Engineer: The target is an archaeal DUF167 domain-containing protein: MIYELQVEFHKDFVEINENKIIIGIKSKPIKGEANKEIIKKLAKHFGVSTSLVRIRTGQKSREKIVEIQD

The starting binder is a nanobody: EVQLVESGGGQVETGGSLRLSCQASGSTSSITTVAWFRQRPGKEREFVATINARSGRTTYGSSVKGRFTISRDNAKSTVYLQMNSLKPEDTAVYYCYAALLNGDSWGQGTQVTVSS

The two are predicted to dock like this:
């Protein structure tokens, strides 16, 4: 499924409403570290392998398109 | 590579209906999910609807739920967006998006204009 993801830094939570996810992560806004934490948290929340969580667009720091295969 | 071509846009009165089409060509077996996004004047692109290529499961943005229906015709490699009860705030460029096994693809967009 396709989700619109909004990232909040210096927090720790996952909120999902329909196709929108707001995710709080503790990583610094450093490329690679934030994305790794996002994939890990979403995989855990959805109960899927991290390989089934794909960040499709995310060049903008806080708004991303994510695909989660469930 | 997958190419997406949207069609069916145009001008319609408030309360009217339009049906958008997104025809896929190329390595279409690599498509995992298809979605419609839109960009309203002066706003960022926003999610409209999505359909899973395998399961057919659908979800909708809250502003269009109950009015828009996403569907597919696998024989034609085509995904549709049926838009009913159109409002002026639905005026936007509508984009087809496909997530692939490796990468993704965007269509060029089709204009929908809803007049009052």
């Amino acid at each position: 499924m396709i989700y619109e993801l909004q990232v909040e830094f210096h927090k720790d939570f996952v909120e999902i409403n329909e196709n929108k996810i707001i995710i709080g992560i503790k990583s610094k806004p450093i490329k690679g570290e934030a994305n790794k934490e996002i994939i890990k948290k979403l995989a855990k929340h959805f109960g899927v392998s991290t390989s089934l969580v794909r960040i499709r667009t995310g060049q903008k720091s806080r708004e991303k398109i994510v695909e989660i295969q469930d | 590579e997958v190419q997406l071509v949207e069609s069916g846009g145009g001008q319609v009165e408030t309360g009217g209906s339009l049906r958008l089409s997104c025809q896929a060509s190329g390595s279409t077996s690599s498509i995992t999910t298809v979605a419609w996004f839109r960009q309203r004047p002066g706003k960022e692109r926003e999610f409209v609807a999505t359909i899973n290529a395998r399961s057919g499961r659908t979800t909708y943005g809250s502003s269009v739920k109950g009015r828009f229906t996403i569907s597919r015709d696998n024989a034609k490699s085509t995904v549709y967006l049926q838009m009913n009860s159109l409002k002026p705030e639905d005026t936007a460029v509508y984009y087809c998006y496909a997530a692939l096994l490796n990468g993704d693809s965007w269509g060029q967009g089709t204009q929908v204009t809803v007049s009052s």

Where do they meet?

Analyst: Mostly along the target's strands, where hydrophobic I2 and I65 lie among charged R54, R56 and E67. The nanobody's CDR3 loop hydrogen-bonds through its backbone to both arginines, CDR1 reaches E67, CDR2 meets the target's terminal M1 and D70, and the framework covers I65. Numbering is sequential along each chain and follows no antibody scheme. All structures and outcomes here are computed predictions, not experimental measurements.

Engineer: How does the binder fare with T33→A/L100→Y?

Analyst: It ranks better and becomes the template, the design to build on and beat. In CDR1, A33 gives up a hydrogen bond to target E67 but stays against I2, which binder A35 and F37 now also touch. In CDR3, Y100 keeps the backbone bond to target R56. Closer packing around I2 may help, though neither mutation is isolated.

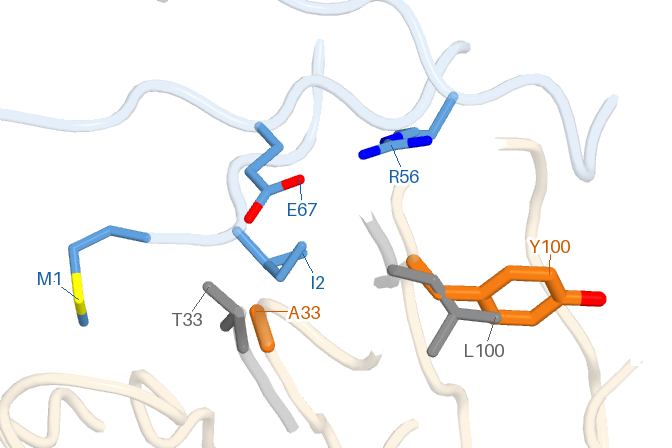
T33→A/L100→Y, with old side chains gray, new ones orange, and target M1, I2, R56 and E67 blue. In every panel, a dashed line is a polar contact in that particular model; the text goes by what most predictions agree on, which may be fewer bonds.

Engineer: What about A35→V/G103→Q?

Analyst: That candidate ranks worse, with no reliable placement on the target. In the template, A35 rests on target I2 and G103's backbone bonds to target R56. Either spot may lack room for a larger residue.

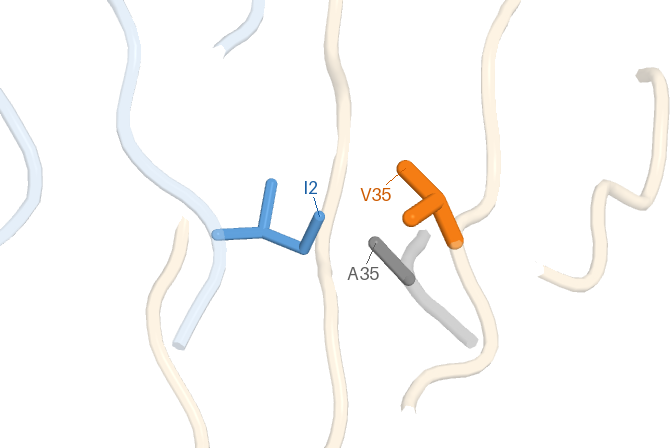
A35→V beside target I2.

Engineer: And T50→I/Y97→G?

Analyst: It ranks far worse, and its binding mode is uncertain. T50 in CDR2 and Y97 in CDR3 both touch target I2 in the template, with Y97 also covering I65. Removing the ring plausibly hollows out this hydrophobic patch, though isoleucine could also crowd it.

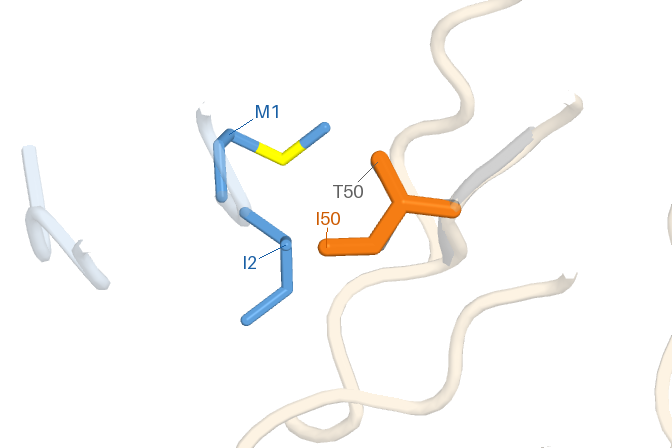
T50→I laid onto the template's pose, near target M1 and I2.

Engineer: What does A99→S/D104→E do?

Analyst: This pair ranks better and is carried forward. Where alanine simply leans on target R56, serine hydrogen-bonds to R56 and E67. Further along CDR3, aspartate only grazes target R56 and T57, while the longer glutamate lies against both and bonds to T57, including its backbone. Either gain could contribute.

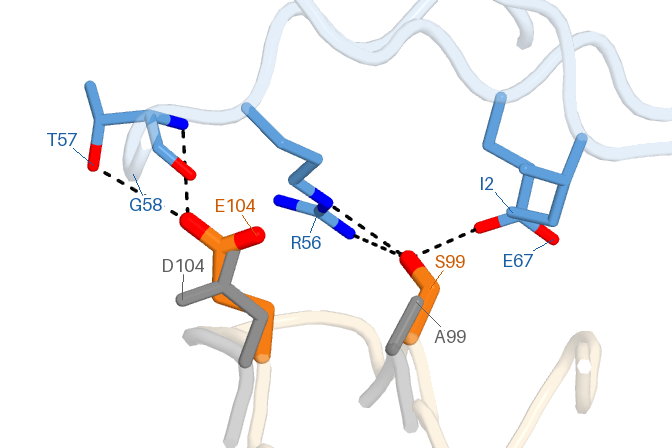
A99→S/D104→E with target R56, T57 and E67.

Engineer: How about N52→S in CDR2?

Analyst: It ranks better and joins the template. Asparagine only brushes target M1, whereas serine hydrogen-bonds to target D70, and binder S55 now bonds there too. The smaller side chain seems to let the loop settle around that acidic residue.

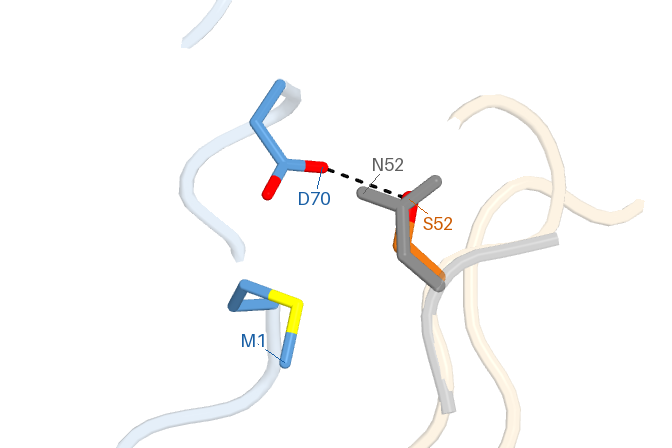
N52→S near target M1 and D70.

Engineer: And L101→G/N102→G in CDR3?

Analyst: The candidate ranks better, so both glycines stay. Position 101 goes from skimming target R54 and R56 to skimming only R54, and 102 has no stable contact either way. The contacts don't explain the gain; glycine may ease the loop's turn.

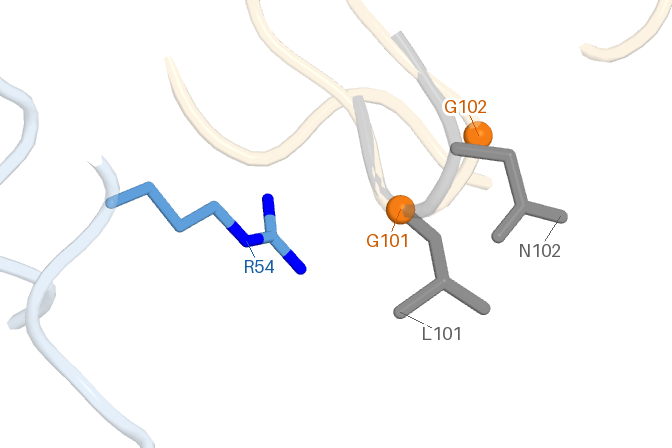
L101→G/N102→G beside target R54.

Engineer: What happens with G103→N/E104→A?

Analyst: It ranks worse. Binder Y100 and position 103 lose their backbone bonds to target R56, and alanine cannot keep glutamate's bonds to T57. New bonds from binder Y97 to T57 and binder G101 to R56 apparently fail to compensate.

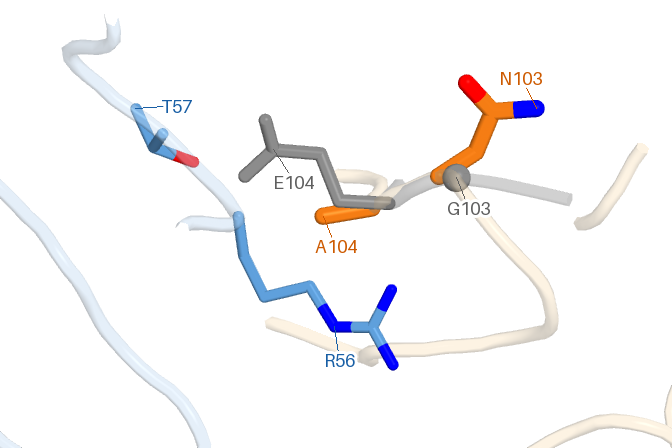
G103→N/E104→A with target R56 and T57.

Engineer: What about S99→E alone?

Analyst: That ranks far worse, and no dependable complex is predicted. Serine bridges target R56 and E67. Glutamate might suit the arginine, but it probably forces bulk and negative charge against E67.

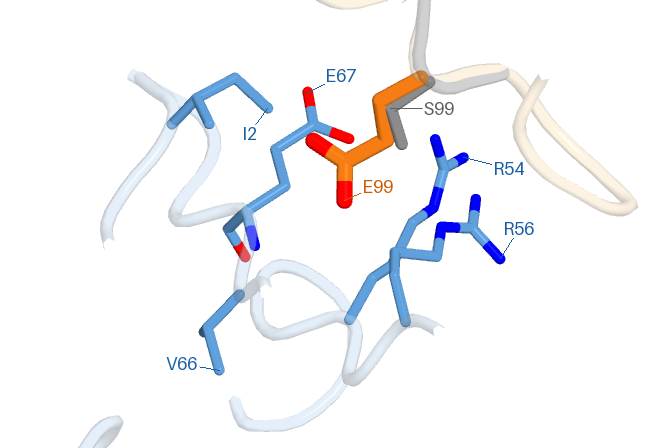
S99→E laid onto the template's pose, near target R54, R56 and E67.

Engineer: And S99→A/G101→W?

Analyst: This one ranks worse. A99 loses the hydrogen bonds to target R56 and E67, although W101 gains a backbone bond to target R54. Packing against target E67, D70 and T57 also slips elsewhere. The missing hydroxyl is a plausible cause, but tryptophan may also distort the loop.

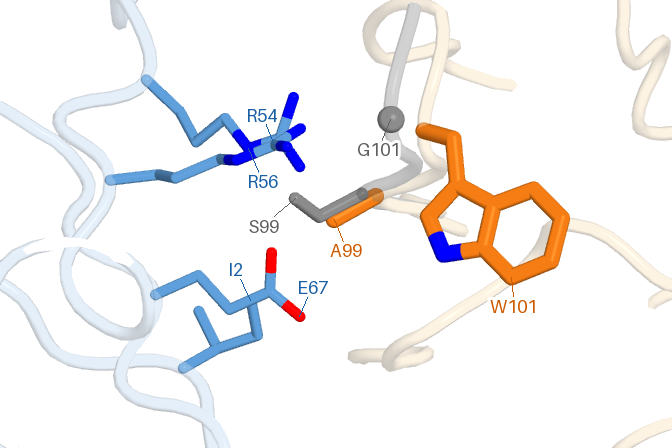
S99→A/G101→W with target R54, R56 and E67.

Engineer: How does R57→A/G103→D compare?

Analyst: It ranks worse than the template. In CDR2, R57 lies along target M1 and forms a salt bridge with D70; alanine scarcely reaches either. Backbone bonds from binder positions 100 and 103 to target R56 also disappear, so either loop could be responsible.

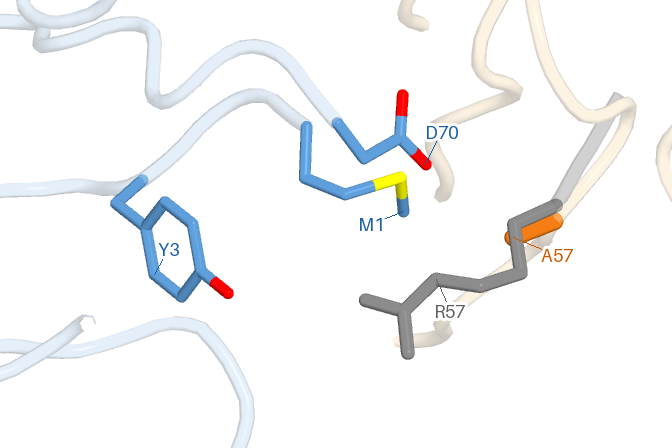
R57→A near target M1, Y3 and D70.

Engineer: And R57→I by itself?

Analyst: Isoleucine ranks worse. It preserves contact with target M1 but loses the D70 salt bridge, while binder S55 and F37 lose packing against target D70 and E4, respectively. Hydrophobic contact alone seems a poor substitute for arginine's charge and reach.

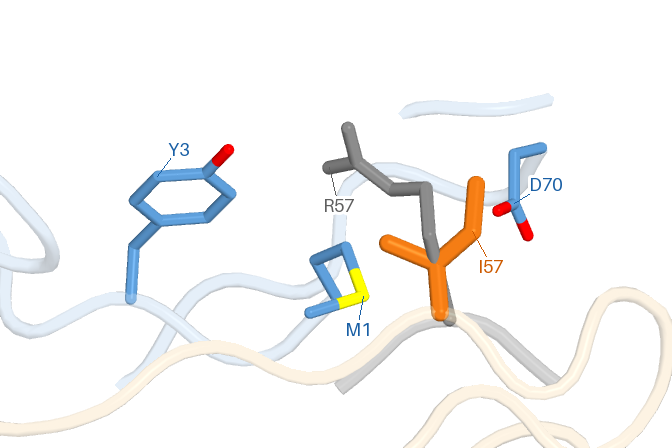
R57→I near target M1, Y3 and D70.

Engineer: What comes of T32→V/S99→N?

Analyst: The pair ranks far worse and cannot be placed with confidence. In the template, T32 hydrogen-bonds to target R54 and E67 and touches Q69. Valine has a similar shape but no hydroxyl, and asparagine may be too large for serine's place between target R56 and E67.

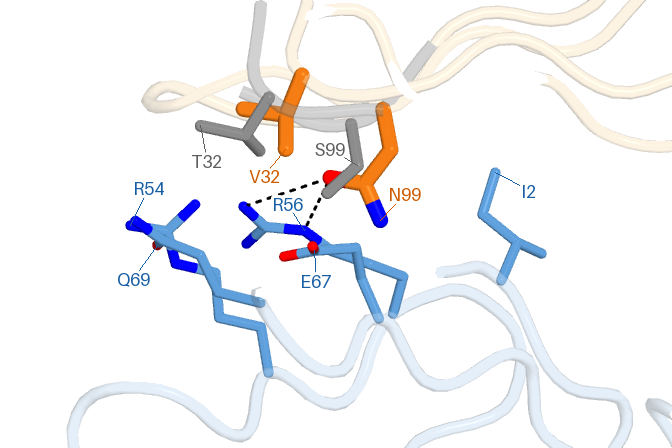
T32→V/S99→N with target R54, R56, E67 and Q69.

Engineer: What about A35→T/R54→D, changing the binder's own R54?

Analyst: It ranks far worse, leaving the new contacts uncertain. Threonine adds bulk and polarity where A35 meets target I2. Binder R54, in CDR2, only grazes target L52, Q69 and D70, but aspartate there might repel D70.

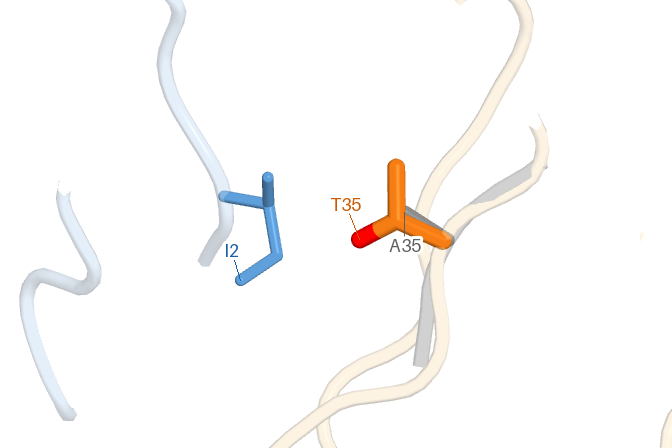
A35→T laid onto the template's pose, beside target I2.

Engineer: And restoring two starting residues, A33→T/S99→A?

Analyst: That candidate ranks far worse. T33 regains its hydrogen bond to target E67, but A99 loses those to R56 and E67. Among other shifts, binder T59 loses its bond to target N19. Reaching E67 from position 33 apparently cannot replace the serine's bridge.

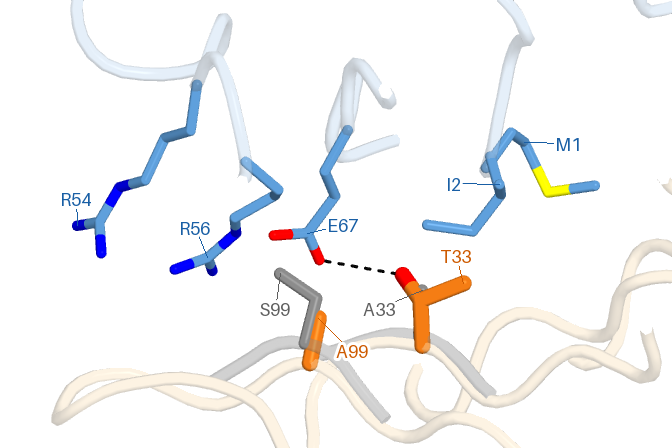
A33→T/S99→A with target M1, I2, R56 and E67.

Engineer: How does S99→E/Y100→F fare?

Analyst: It ranks far worse, without a trustworthy docked structure. Y100 bonds to target R56 through its backbone, which phenylalanine could also do. S99→E causes a large drop alone, so it is the likely cause here.

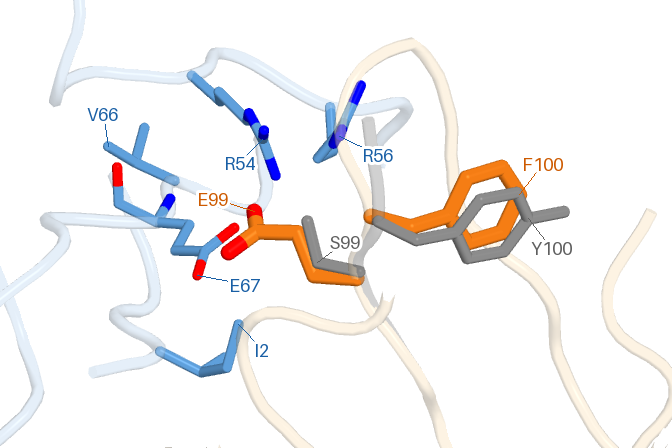
S99→E/Y100→F laid onto the template's pose, near target R54, R56 and E67.

Engineer: What of T58→V/G103→S?

Analyst: It ranks worse. Position 58 in CDR2 hardly meets target M1 either way. Binder positions 100 and 103 lose their backbone bonds to target R56, and binder T59 its bond to N19, while G101 gains one to target R54. Every candidate replacing G103 ranks worse, suggesting the loop needs glycine's flexibility, though each carries another mutation.

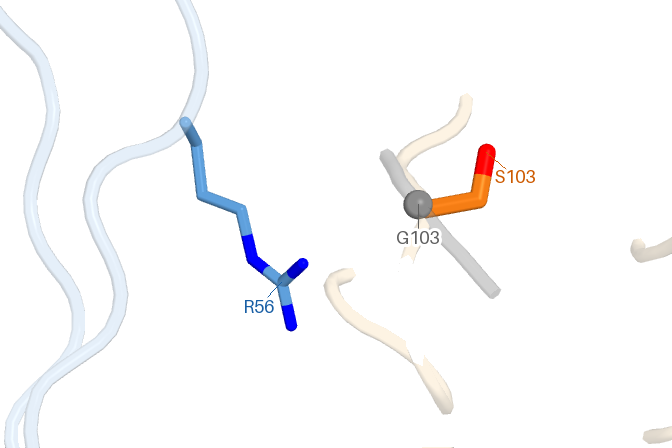
G103→S beside target R56.

Engineer: And E104→Y?

Analyst: Tyrosine ranks worse. It still lies against target R56 but loses the hydrogen bonds to T57, and contacts with target D70, N19 and E18 fall away elsewhere. Glutamate seems to offer a combination of reach and hydrogen bonding that aspartate, alanine and tyrosine lack here.

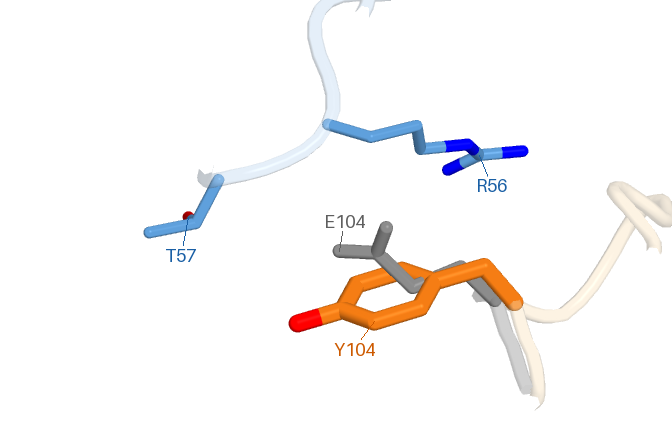
E104→Y with target R56 and T57.

Engineer: Which design is best overall?

Analyst: The template carrying T33→A/N52→S/A99→S/L100→Y/L101→G/N102→G/D104→E. It ranks far better than the start and has a confidently predicted interface: EVQLVESGGGQVETGGSLRLSCQASGSTSSITAVAWFRQRPGKEREFVATISARSGRTTYGSSVKGRFTISRDNAKSTVYLQMNSLKPEDTAVYYCYASYGGGESWGQGTQVTVSS

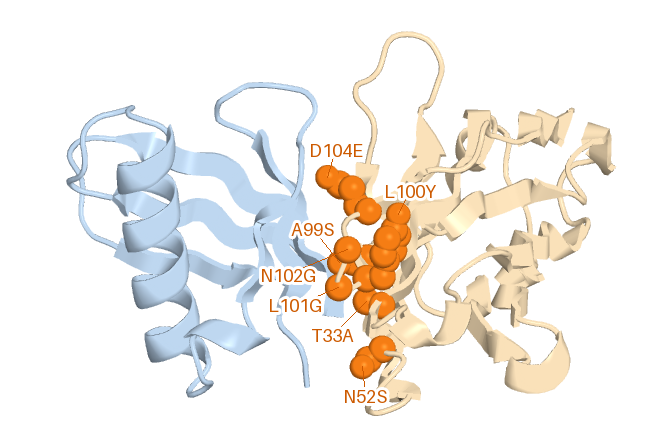
The final complex, with the target pale blue, the binder pale orange and the mutated side chains as orange spheres.

Engineer: So what does this target want from a binder?

Analyst: The predictions favor covering target I2 and I65 with aromatic F37 and Y97, with small A33 and A35 beside I2. Around that patch they favor compact hydroxyl side chains: T32 for target R54 and E67, S99 between target R56 and E67, and S52 and S55 at target D70, alongside positively charged R57. In CDR3, they favor E104 reaching target T57, and glycines at 101 to 103, with Y100 and G103 keeping their backbone bonds to target R56.

The clearest things to avoid, each shown by a single mutation, are glutamate at 99, isoleucine at 57 and tyrosine at 104. Paired mutations also argue, less directly, against enlarging A35 or G103 and against removing Y97's ring.